User: A loop tyrosine, right beside an arginine, stands out in the site on my target, transposase orfB from Roseobacteraceae. How does my antibody Fv meet it?

Target: MSVGRLEEERLVAGMIELTRQYGRYGYRRTAALLRDAGWQVNDKRVERLWRREGLKVPMNDQRRGGSG

Starting Fv: VH: QVQLVQSGAEVKKPGASVKVSCKASGYTSDFLEMHWVRQAPGQGLEWMGTINLDFGKTNYAQKFQGRVSMTRDTSTSTVYMELSSLRYEDTAVYYCARLALFLKSGNGPGLAKALDYWGQGTLVTVSS VL: QSVLTQPASVSGSPGQSITISCTGTSSDVGGYNYVSWYQQHPGKAPKLMIYEASNRPSGVSSRFSGSKSGNTASLTISGLQAEDEADYYCFSLDSNNIAVFGGGTKLTVL

Folding the sequences together gives this model.
């Protein structure tokens, strides 16, 4: 198992945990919080993983939606 | 580097209110939650509550419910804590502290929470 | 129990190791709450020393370590130094960011 795959699994776990605790945030705010926690990750990577994992955009869409 | 700068010391009479400010500077001030903690002279730390900076949602310790109000002004990166109906036992140093997210070590789920940056403290003295 | 239980004081000699306990319940320390430790020197704001029971933030000496077993978290300071003389607080935070501090422990270095 490559180091990159393990790192990505931890990143995805962090994304899911943030979504569960803070359900009003989208992928851009989630990416910012992950960077504050120490991840070297950009919005595009988080958006891609967000879509892959099926995480929903909140019903009150205050963020500009993005699709890649 | 994040700095949290609080307003200066205050002297209040019993029954009055006090409003302490906490301003984030030196960083984008893009942080998740601000907590308030007080410490009476010679005593331990006492958690008062928290405010979410994106949506303004608050959670207060039951002891302060009804007397404390936490607000934020996103345009100035400032959070406020107001304590009303002051009593002599409210004499304390009041701290703001930022909730930070951290990577967990090892394989578990990726995030932990703790208070990483603290303001310098604001002494509030309640005296007649 | 809304307050976490810590000893009021502990002491040690330079070079020794000491451990400070923090006992809660199965719903906080023994459960899923985030447990952290803070050091406070007189007249100063608290400083984060340990997060998630056993992790050190950047810049904290490796002499500080933490652990958790059952309903008790522990902070251990090895190679005790004079500057370690301070008050130490454990802290428990739930997923809704509702929190409580322990009563605090005064560490004296003799």
């Amino acid at each position: 198992m490559s180091v990159g795959r393990l790192e990505e699994e931890r990143l995805v776990a962090g994304m899911i945990e943030l979504t569960r605790q803070y359900g009003r945030y989208g992928y851009r705010r989630t990416a910012a919080l992950l960077r504050d926690a120490g991840w070297q990750v950009n919005d595009k990577r988080v958006e891609r993983l967000w879509r892959r994992e099926g995480l929903k955009v909140p019903m009150n869409d205050q963020r500009r939606g993005g699709s890649g | 580097q994040v700095q949290l700068v609080q307003s200066g010391a205050e002297v209040k009479k019993p029954g009055a209110s006090v409003k302490v400010s906490c301003k984030a500077s030196g960083y984008t001030s893009d942080f998740l939650e601000m907590h308030w903690v007080r410490q009476a002279p010679g005593q331990g730390l006492e958690w008062m509550g928290t405010i979410n900076l994106d949506f303004g949602k608050t959670n207060y310790a039951q002891k302060f419910q009804g007397r404390v109000s936490m607000t934020r002004d996103t345009s100035t990166s400032t959070v406020y804590m107001e304590l009303s109906s002051l009593r002599y036992e409210d004499t304390a140093v009041y701290y703001c502290a930022r909730l930070a997210l951290f990577l967990k070590s090892g394989n578990g789920p990726g995030l932990a929470k703790a208070l990483d940056y603290w303001g310098q403290g604001t002494l509030v003295t309640v005296s007649s | 129990q809304s307050v976490l239980t810590q000893p009021a004081s502990v002491s040690g000699s330079p070079g020794q190791s000491i451990t400070i306990s923090c006992t809660g319940t199965s719903s906080d320390v023994g459960g899923y709450n985030y447990v952290s430790w803070y050091q406070q020197h007189p007249g100063k704001a608290p400083k984060l020393m340990i997060y998630e029971a056993s992790n050190r933030p950047s810049g904290v000496s490796s002499r500080f370590s933490g652990s958790k077993s059952g309903n008790t978290a522990s902070l251990t300071i090895s190679g005790l130094q004079a500057e370690d003389e301070a008050d130490y607080y454990c802290f428990s935070l739930d997923s809704n960011n509702i929190a409580v501090f322990g009563g605090g422990t005064k560490l004296t270095v003799l």

Model: That is the target's Tyr25, met by VH Leu32, Asn52, Asp54 and Phe55, while the third VH loop reaches across neighbouring helices. Numbering is sequential along each chain. Every structure and effect here is a computed prediction, untested by experiment.

User: Could alanine in place of VH Leu103, with tyrosine in place of VH Gly110, weaken the interaction?

Model: Yes, it likely weakens it. Leu103 rests against target Trp39 and shares a backbone hydrogen bond with Ala37, while Gly110 skims the helix at Arg10, Ala13 and Gly14. The mutant cannot be placed reliably, but alanine may cover too little and tyrosine may crowd that helix.

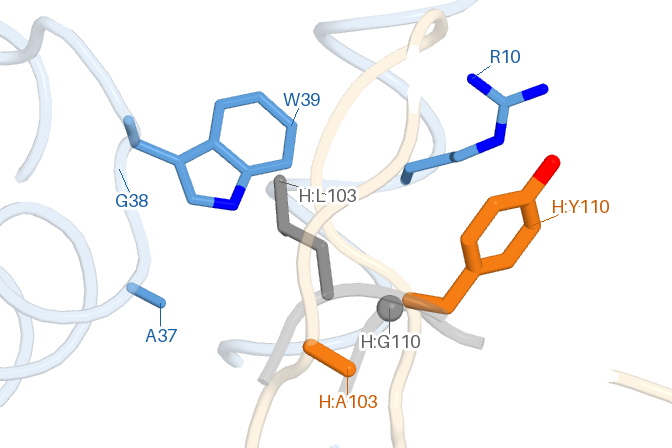
Alanine at VH 103 and tyrosine at VH 110 near target Arg10 and Trp39, with old side chains gray, new ones orange and target residues blue. Throughout, dashed lines are the polar contacts of just the one model drawn; the text counts only contacts that most of the models share.

User: How do histidine in place of VH Leu101, methionine in place of VH Gly106 and phenylalanine in place of VL Tyr34 look for binding?

Model: Poor; predicted binding deteriorates sharply. Leu101 touches target Leu33, Gly106's backbone bonds to Arg10, and Tyr34 hydrogen-bonds to Glu17 and Gln21. The mutant's placement is uncertain, though histidine puts polarity into a greasy contact and phenylalanine lacks the hydroxyl for those bonds.

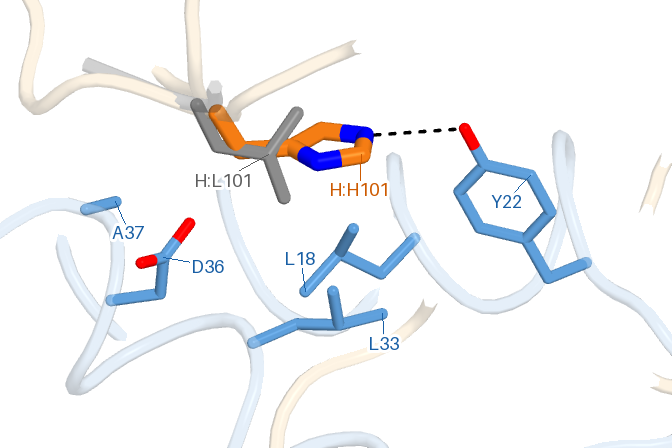
Histidine in place of VH Leu101, near target Leu18, Tyr22 and Leu33.

User: I only have budget for mutants that improve binding. Does glutamine in place of VH Asp54, with tryptophan in place of VH Phe55, qualify?

Model: It doesn't; predicted binding goes far down. Asp54 hydrogen-bonds to target Tyr25 and forms a salt bridge with Arg29, while Phe55 lies against Arg24 and Tyr25. No dependable complex emerges. Neutral glutamine cannot keep the salt bridge, and tryptophan may be too large.

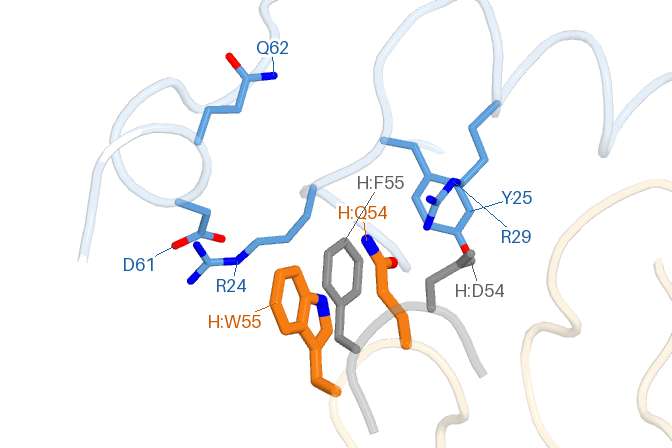
Glutamine at VH 54 and tryptophan at VH 55, near target Arg24, Tyr25 and Arg29.

User: Do isoleucine in place of VH Leu101 and tryptophan in place of both VH Phe102 and Gly110 reduce binding?

Model: Yes, the predicted reduction is large. Leu101 meets target Leu33, Phe102 only grazes Ala37, and Gly110 lies along the Gly14 helix. The new arrangement is unresolved, but two bulky rings could keep the loop from settling.

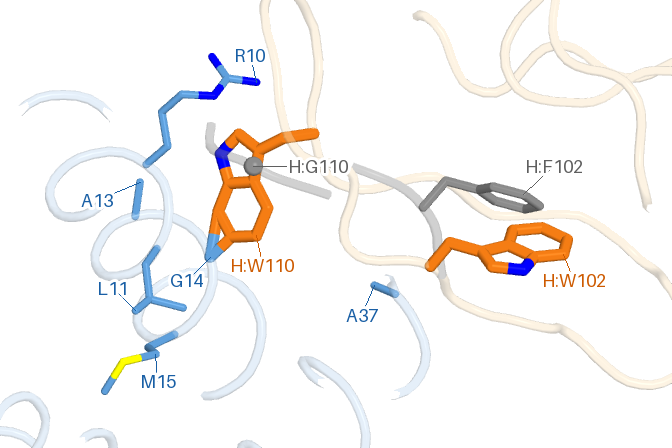
Tryptophans at VH 102 and 110, near target Arg10, Gly14 and Ala37.

User: Take threonine in place of VH Asp30, aspartate in place of VH Gly110 and valine in place of VL Ala53. Is binding stronger or weaker?

Model: Weaker, by prediction, with no trustworthy placement. Threonine gives up Asp30's salt bridge to target Arg29, and aspartate brings charge close to the helix that Gly110 skims. Ala53 has no lasting target contact, so its part is unclear.

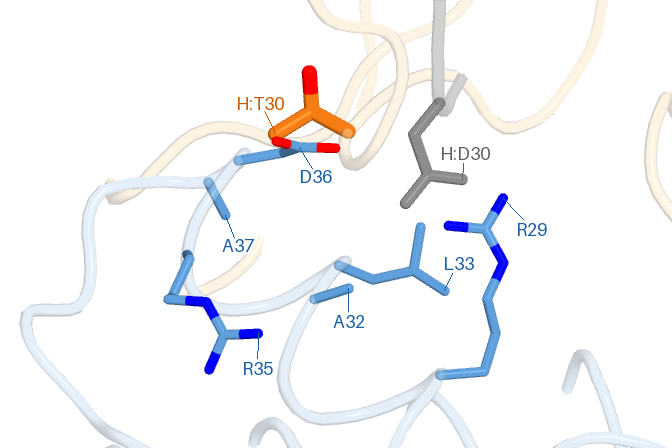
Threonine in place of VH Asp30 near target Arg29 and Asp36, with the mutant overlaid on the earlier design's pose.

User: Could threonine in place of VH Gly110, tryptophan in place of VH Leu111 and phenylalanine in place of VL Tyr34 weaken the interaction?

Model: Yes, it likely weakens it greatly. Leu111 nestles against target Gly14 and Leu18, so enlarging both it and Gly110 may push the loop off the helix. Phenylalanine also forfeits Tyr34's hydroxyl bonds. The mutant's contacts are too uncertain to check this.

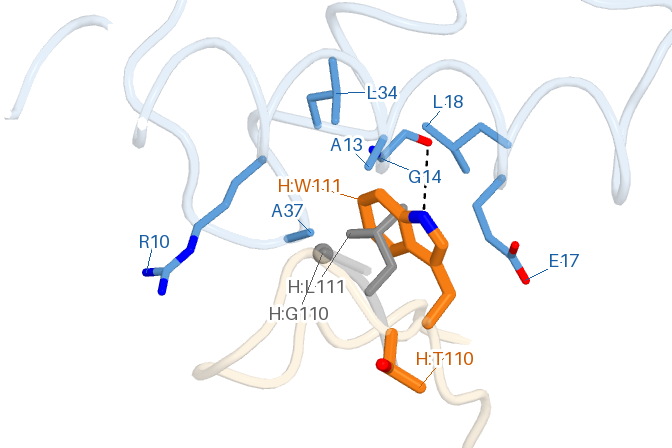
Threonine at VH 110 and tryptophan at VH 111, near target Gly14, Leu18 and Leu34.

User: How does methionine in place of VH Asp30, with glutamate in place of VH Asp54, look?

Model: Poor; computed binding falls steeply. Both aspartates pair with target Arg29. Methionine removes one charge, and glutamate holds the other farther out, perhaps misaligning it, though no reliable structure shows this.

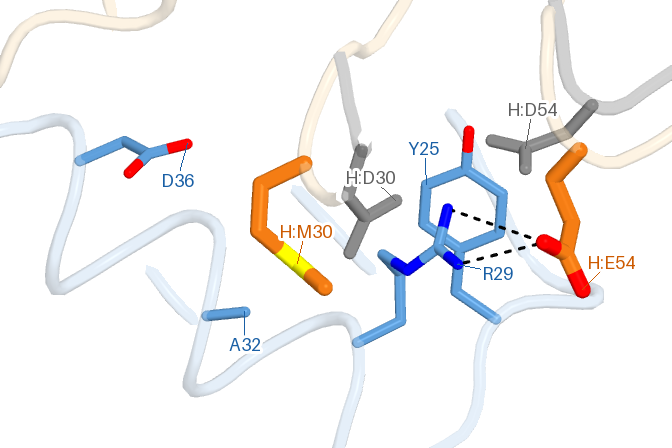
Methionine at VH 30 and glutamate at VH 54, near target Tyr25 and Arg29.

User: Do aspartate in place of VH Leu103, tyrosine in place of VH Leu111 and isoleucine in place of VL Ser95 qualify for my budget?

Model: They don't; expected binding drops heavily, and the placement is unclear. Aspartate is a short, charged substitute for the leucine against target Trp39. Tyrosine may overfill the space by Gly14 and Leu18, and isoleucine adds bulk where Ser95 touches Gln21.

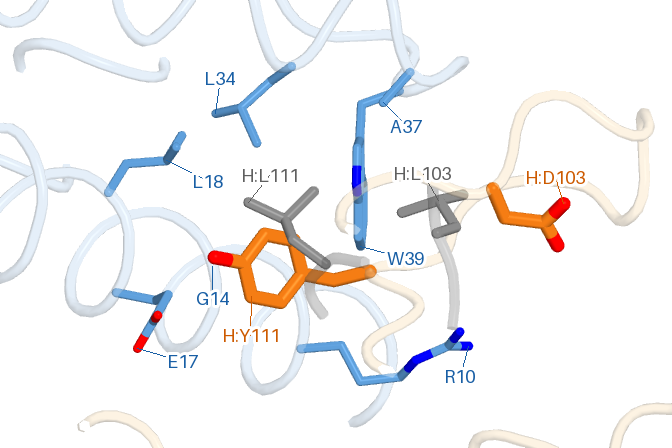
Aspartate at VH 103 and tyrosine at VH 111, near target Gly14, Leu18 and Trp39.

User: Does tyrosine in place of VH Phe55, with lysine in place of VH Leu103, reduce binding?

Model: No, it is predicted to increase it, and this mutant replaces the starting design as the current lead. Lys103 keeps the backbone bond to target Ala37, lies along Gly38 and Trp39, and adds a salt bridge to Glu7. Its long hydrocarbon stem plausibly does leucine's job while its tip reaches the acid. Tyr55 stays against Arg24, though less clearly against Tyr25.

Elsewhere, VH Glu33 gains a hydrogen bond to target Tyr22, and VH Gly110's backbone bonds to Arg10 and Trp39. Bonds from VH Phe31 to Arg29 and VL Tyr34 to Glu17 disappear. Neither mutation can take sole credit.

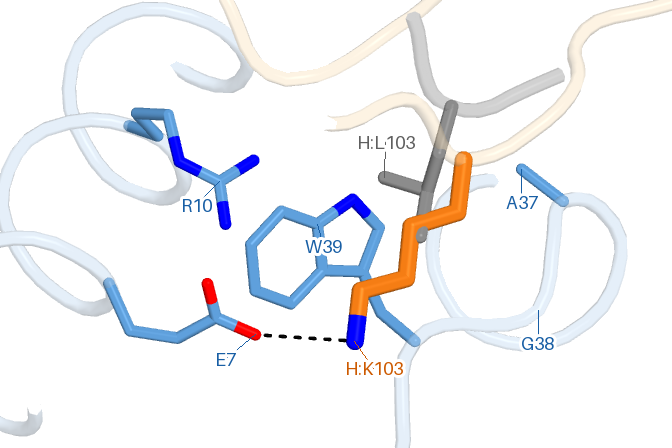
Lysine in place of VH Leu103, near target Glu7, Ala37 and Trp39.

User: Now add glutamate in place of VH Lys57, lysine in place of VH Ala100 and serine in place of VH Lys104. Stronger or weaker?

Model: Stronger, as modelled, so all three carry forward into the current lead. Lys100 hydrogen-bonds to the backbone of target Asp36, where alanine had no stable contact. Ser104 keeps the backbone bond to Arg10 and sheds a positive charge near that arginine, which may help. Position 57 has no stable contact either way. VH Phe31 regains its bond to Arg29, although Gly110 loses its bond to Arg10 and Lys103 sits close to Arg10's like charge.

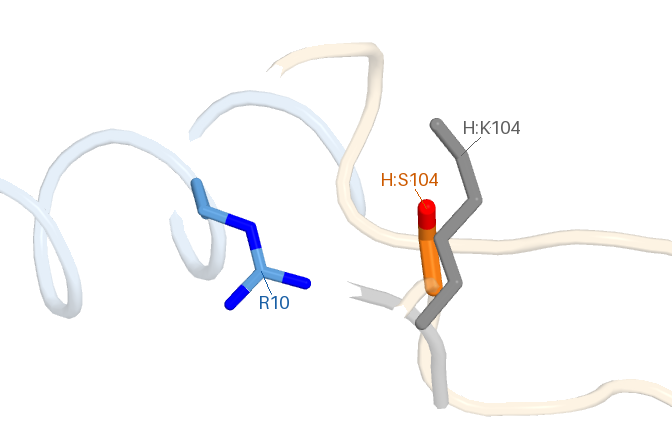
Serine in place of VH Lys104, beside target Arg10.

User: Could isoleucine in place of VH Lys103, with threonine in place of VH Gly110, weaken the interaction?

Model: Yes, it likely weakens it severely. Isoleucine still touches target Ala37, Gly38 and Trp39 but loses the Glu7 salt bridge and the Ala37 backbone bond. Thr110 leans on Arg10, and glycine's backbone bond to Trp39 is gone. New contacts around Gln21 and Tyr22 apparently cannot compensate.

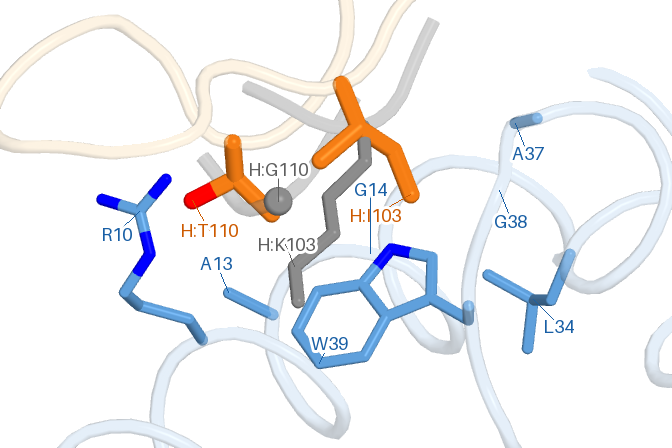
Isoleucine at VH 103 and threonine at VH 110, near target Arg10, Ala37 and Trp39.

User: How do isoleucine in place of both VH Tyr55 and Lys103, and histidine in place of VH Gly110, look?

Model: Poor; predicted binding deteriorates badly against the current lead, with no settled placement. The mutations remove the ring against target Arg24 and Tyr25 and the charge that pairs with Glu7. Histidine may also obstruct Gly110's close approach to Trp39.

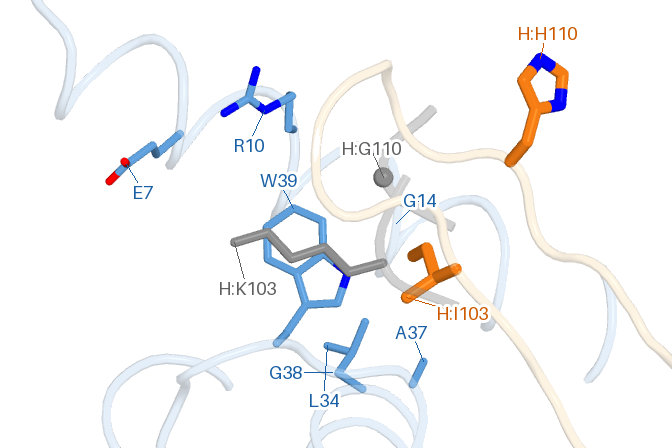
Isoleucine at VH 103 and histidine at VH 110, near target Glu7, Gly14 and Trp39.

User: Does proline in place of VH Asn107, with isoleucine in place of VL Val29, earn a share of my budget?

Model: It doesn't; predicted binding is about flat, so the current lead stays. Neither original residue holds a contact, and only the proline brushes the target, at Arg10. VH Leu101 newly touches Ala37 and VL Asn97 bonds to Gln21, without evident benefit.

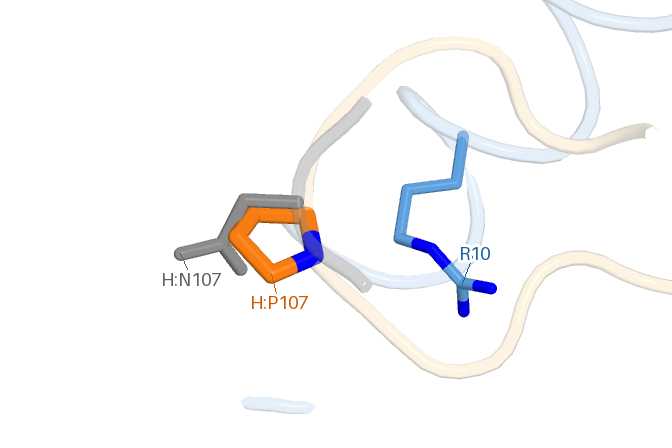
Proline in place of VH Asn107, beside target Arg10.

User: Do glutamate in place of VH Asp54, asparagine in place of VH Gly106 and isoleucine in place of VL Ser95 reduce binding?

Model: Yes, they are expected to reduce it. Glu54 retains its contacts with target Tyr25 and Arg29, and Asn106 keeps the backbone bond to Arg10. However, VH Asn52 loses its bond to Tyr25, and Ile95 trades serine's backbone bonds to Arg20 and Gln21 for contact with Glu17. Those losses may outweigh a new salt bridge from VH Lys113 to Glu17.

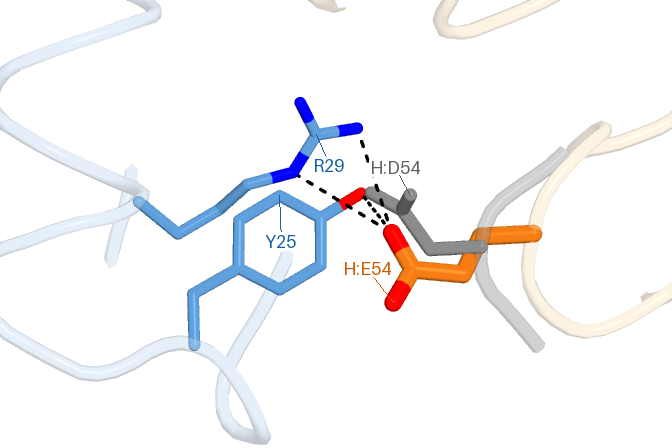
Glutamate in place of VH Asp54, near target Tyr25 and Arg29.

User: With arginine in place of VH Tyr55, leucine in place of VH Gly106 and phenylalanine in place of VH Leu111, is binding stronger or weaker?

Model: Much weaker, by prediction. Arg55 leaves target Arg24 and Tyr25 for the backbone of Arg20, perhaps repelled by Arg24. VH Asn52 and Asp54 shift toward Tyr22 and lose their Tyr25 hydrogen bonds, and VH Phe31 loses its bond to Arg29. Leu106 keeps the Arg10 backbone bond, and Phe111 adds Ala37 to leucine's contacts, so the disruption appears centred on Tyr25.

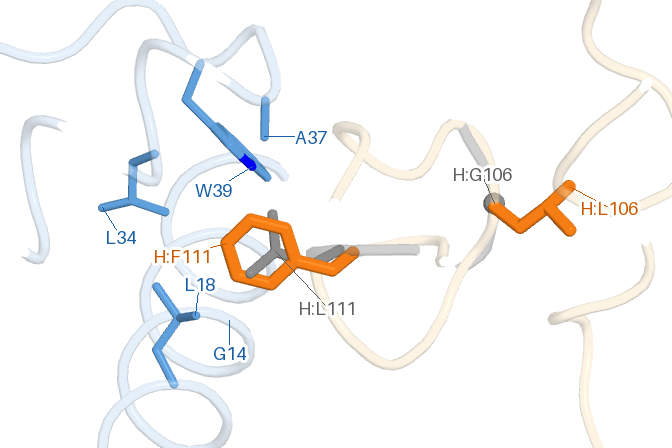
Leucine at VH 106 and phenylalanine at VH 111, near target Gly14, Leu18 and Ala37.

User: Which design is best overall?

Model: The current lead, with VH Tyr55, Glu57, Lys100, Lys103 and Ser104. Its predicted binding is far better than the starting design's, though its modelled interface is only moderately certain.

Final Fv: VH: QVQLVQSGAEVKKPGASVKVSCKASGYTSDFLEMHWVRQAPGQGLEWMGTINLDYGETNYAQKFQGRVSMTRDTSTSTVYMELSSLRYEDTAVYYCARLKLFKSSGNGPGLAKALDYWGQGTLVTVSS VL: QSVLTQPASVSGSPGQSITISCTGTSSDVGGYNYVSWYQQHPGKAPKLMIYEASNRPSGVSSRFSGSKSGNTASLTISGLQAEDEADYYCFSLDSNNIAVFGGGTKLTVL

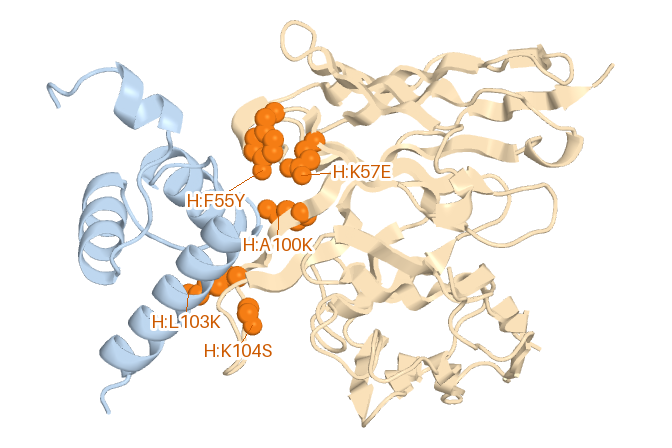
The whole final complex, with the target pale blue, the binder pale orange and side chains that differ from the start as orange spheres.

User: What does this target want from a binder?

Model: Around target Tyr25, the predictions favor short polar partners at VH Asn52 and Asp54, with the acid also reaching Arg29, and a phenylalanine or tyrosine ring at VH 55. VH Leu32, Leu101 and Leu111 cover hydrophobic surface, including target Leu18, Leu33 and Leu34. Lysines suit VH 103, spanning Trp39 to Glu7, and VH 100, reaching Asp36's backbone. Polar VH Glu33 and Lys113 and VL Ser95, Asn96 and Asn97 serve target Arg20 through Tyr22.

The predictions favor keeping glycine at VH 110 and avoiding aromatic rings at VH 111, replacements for VH Asp54, and isoleucine at VH 103 or VL 95. Each of those changes comes only in combination with others, so these cautions remain inferences.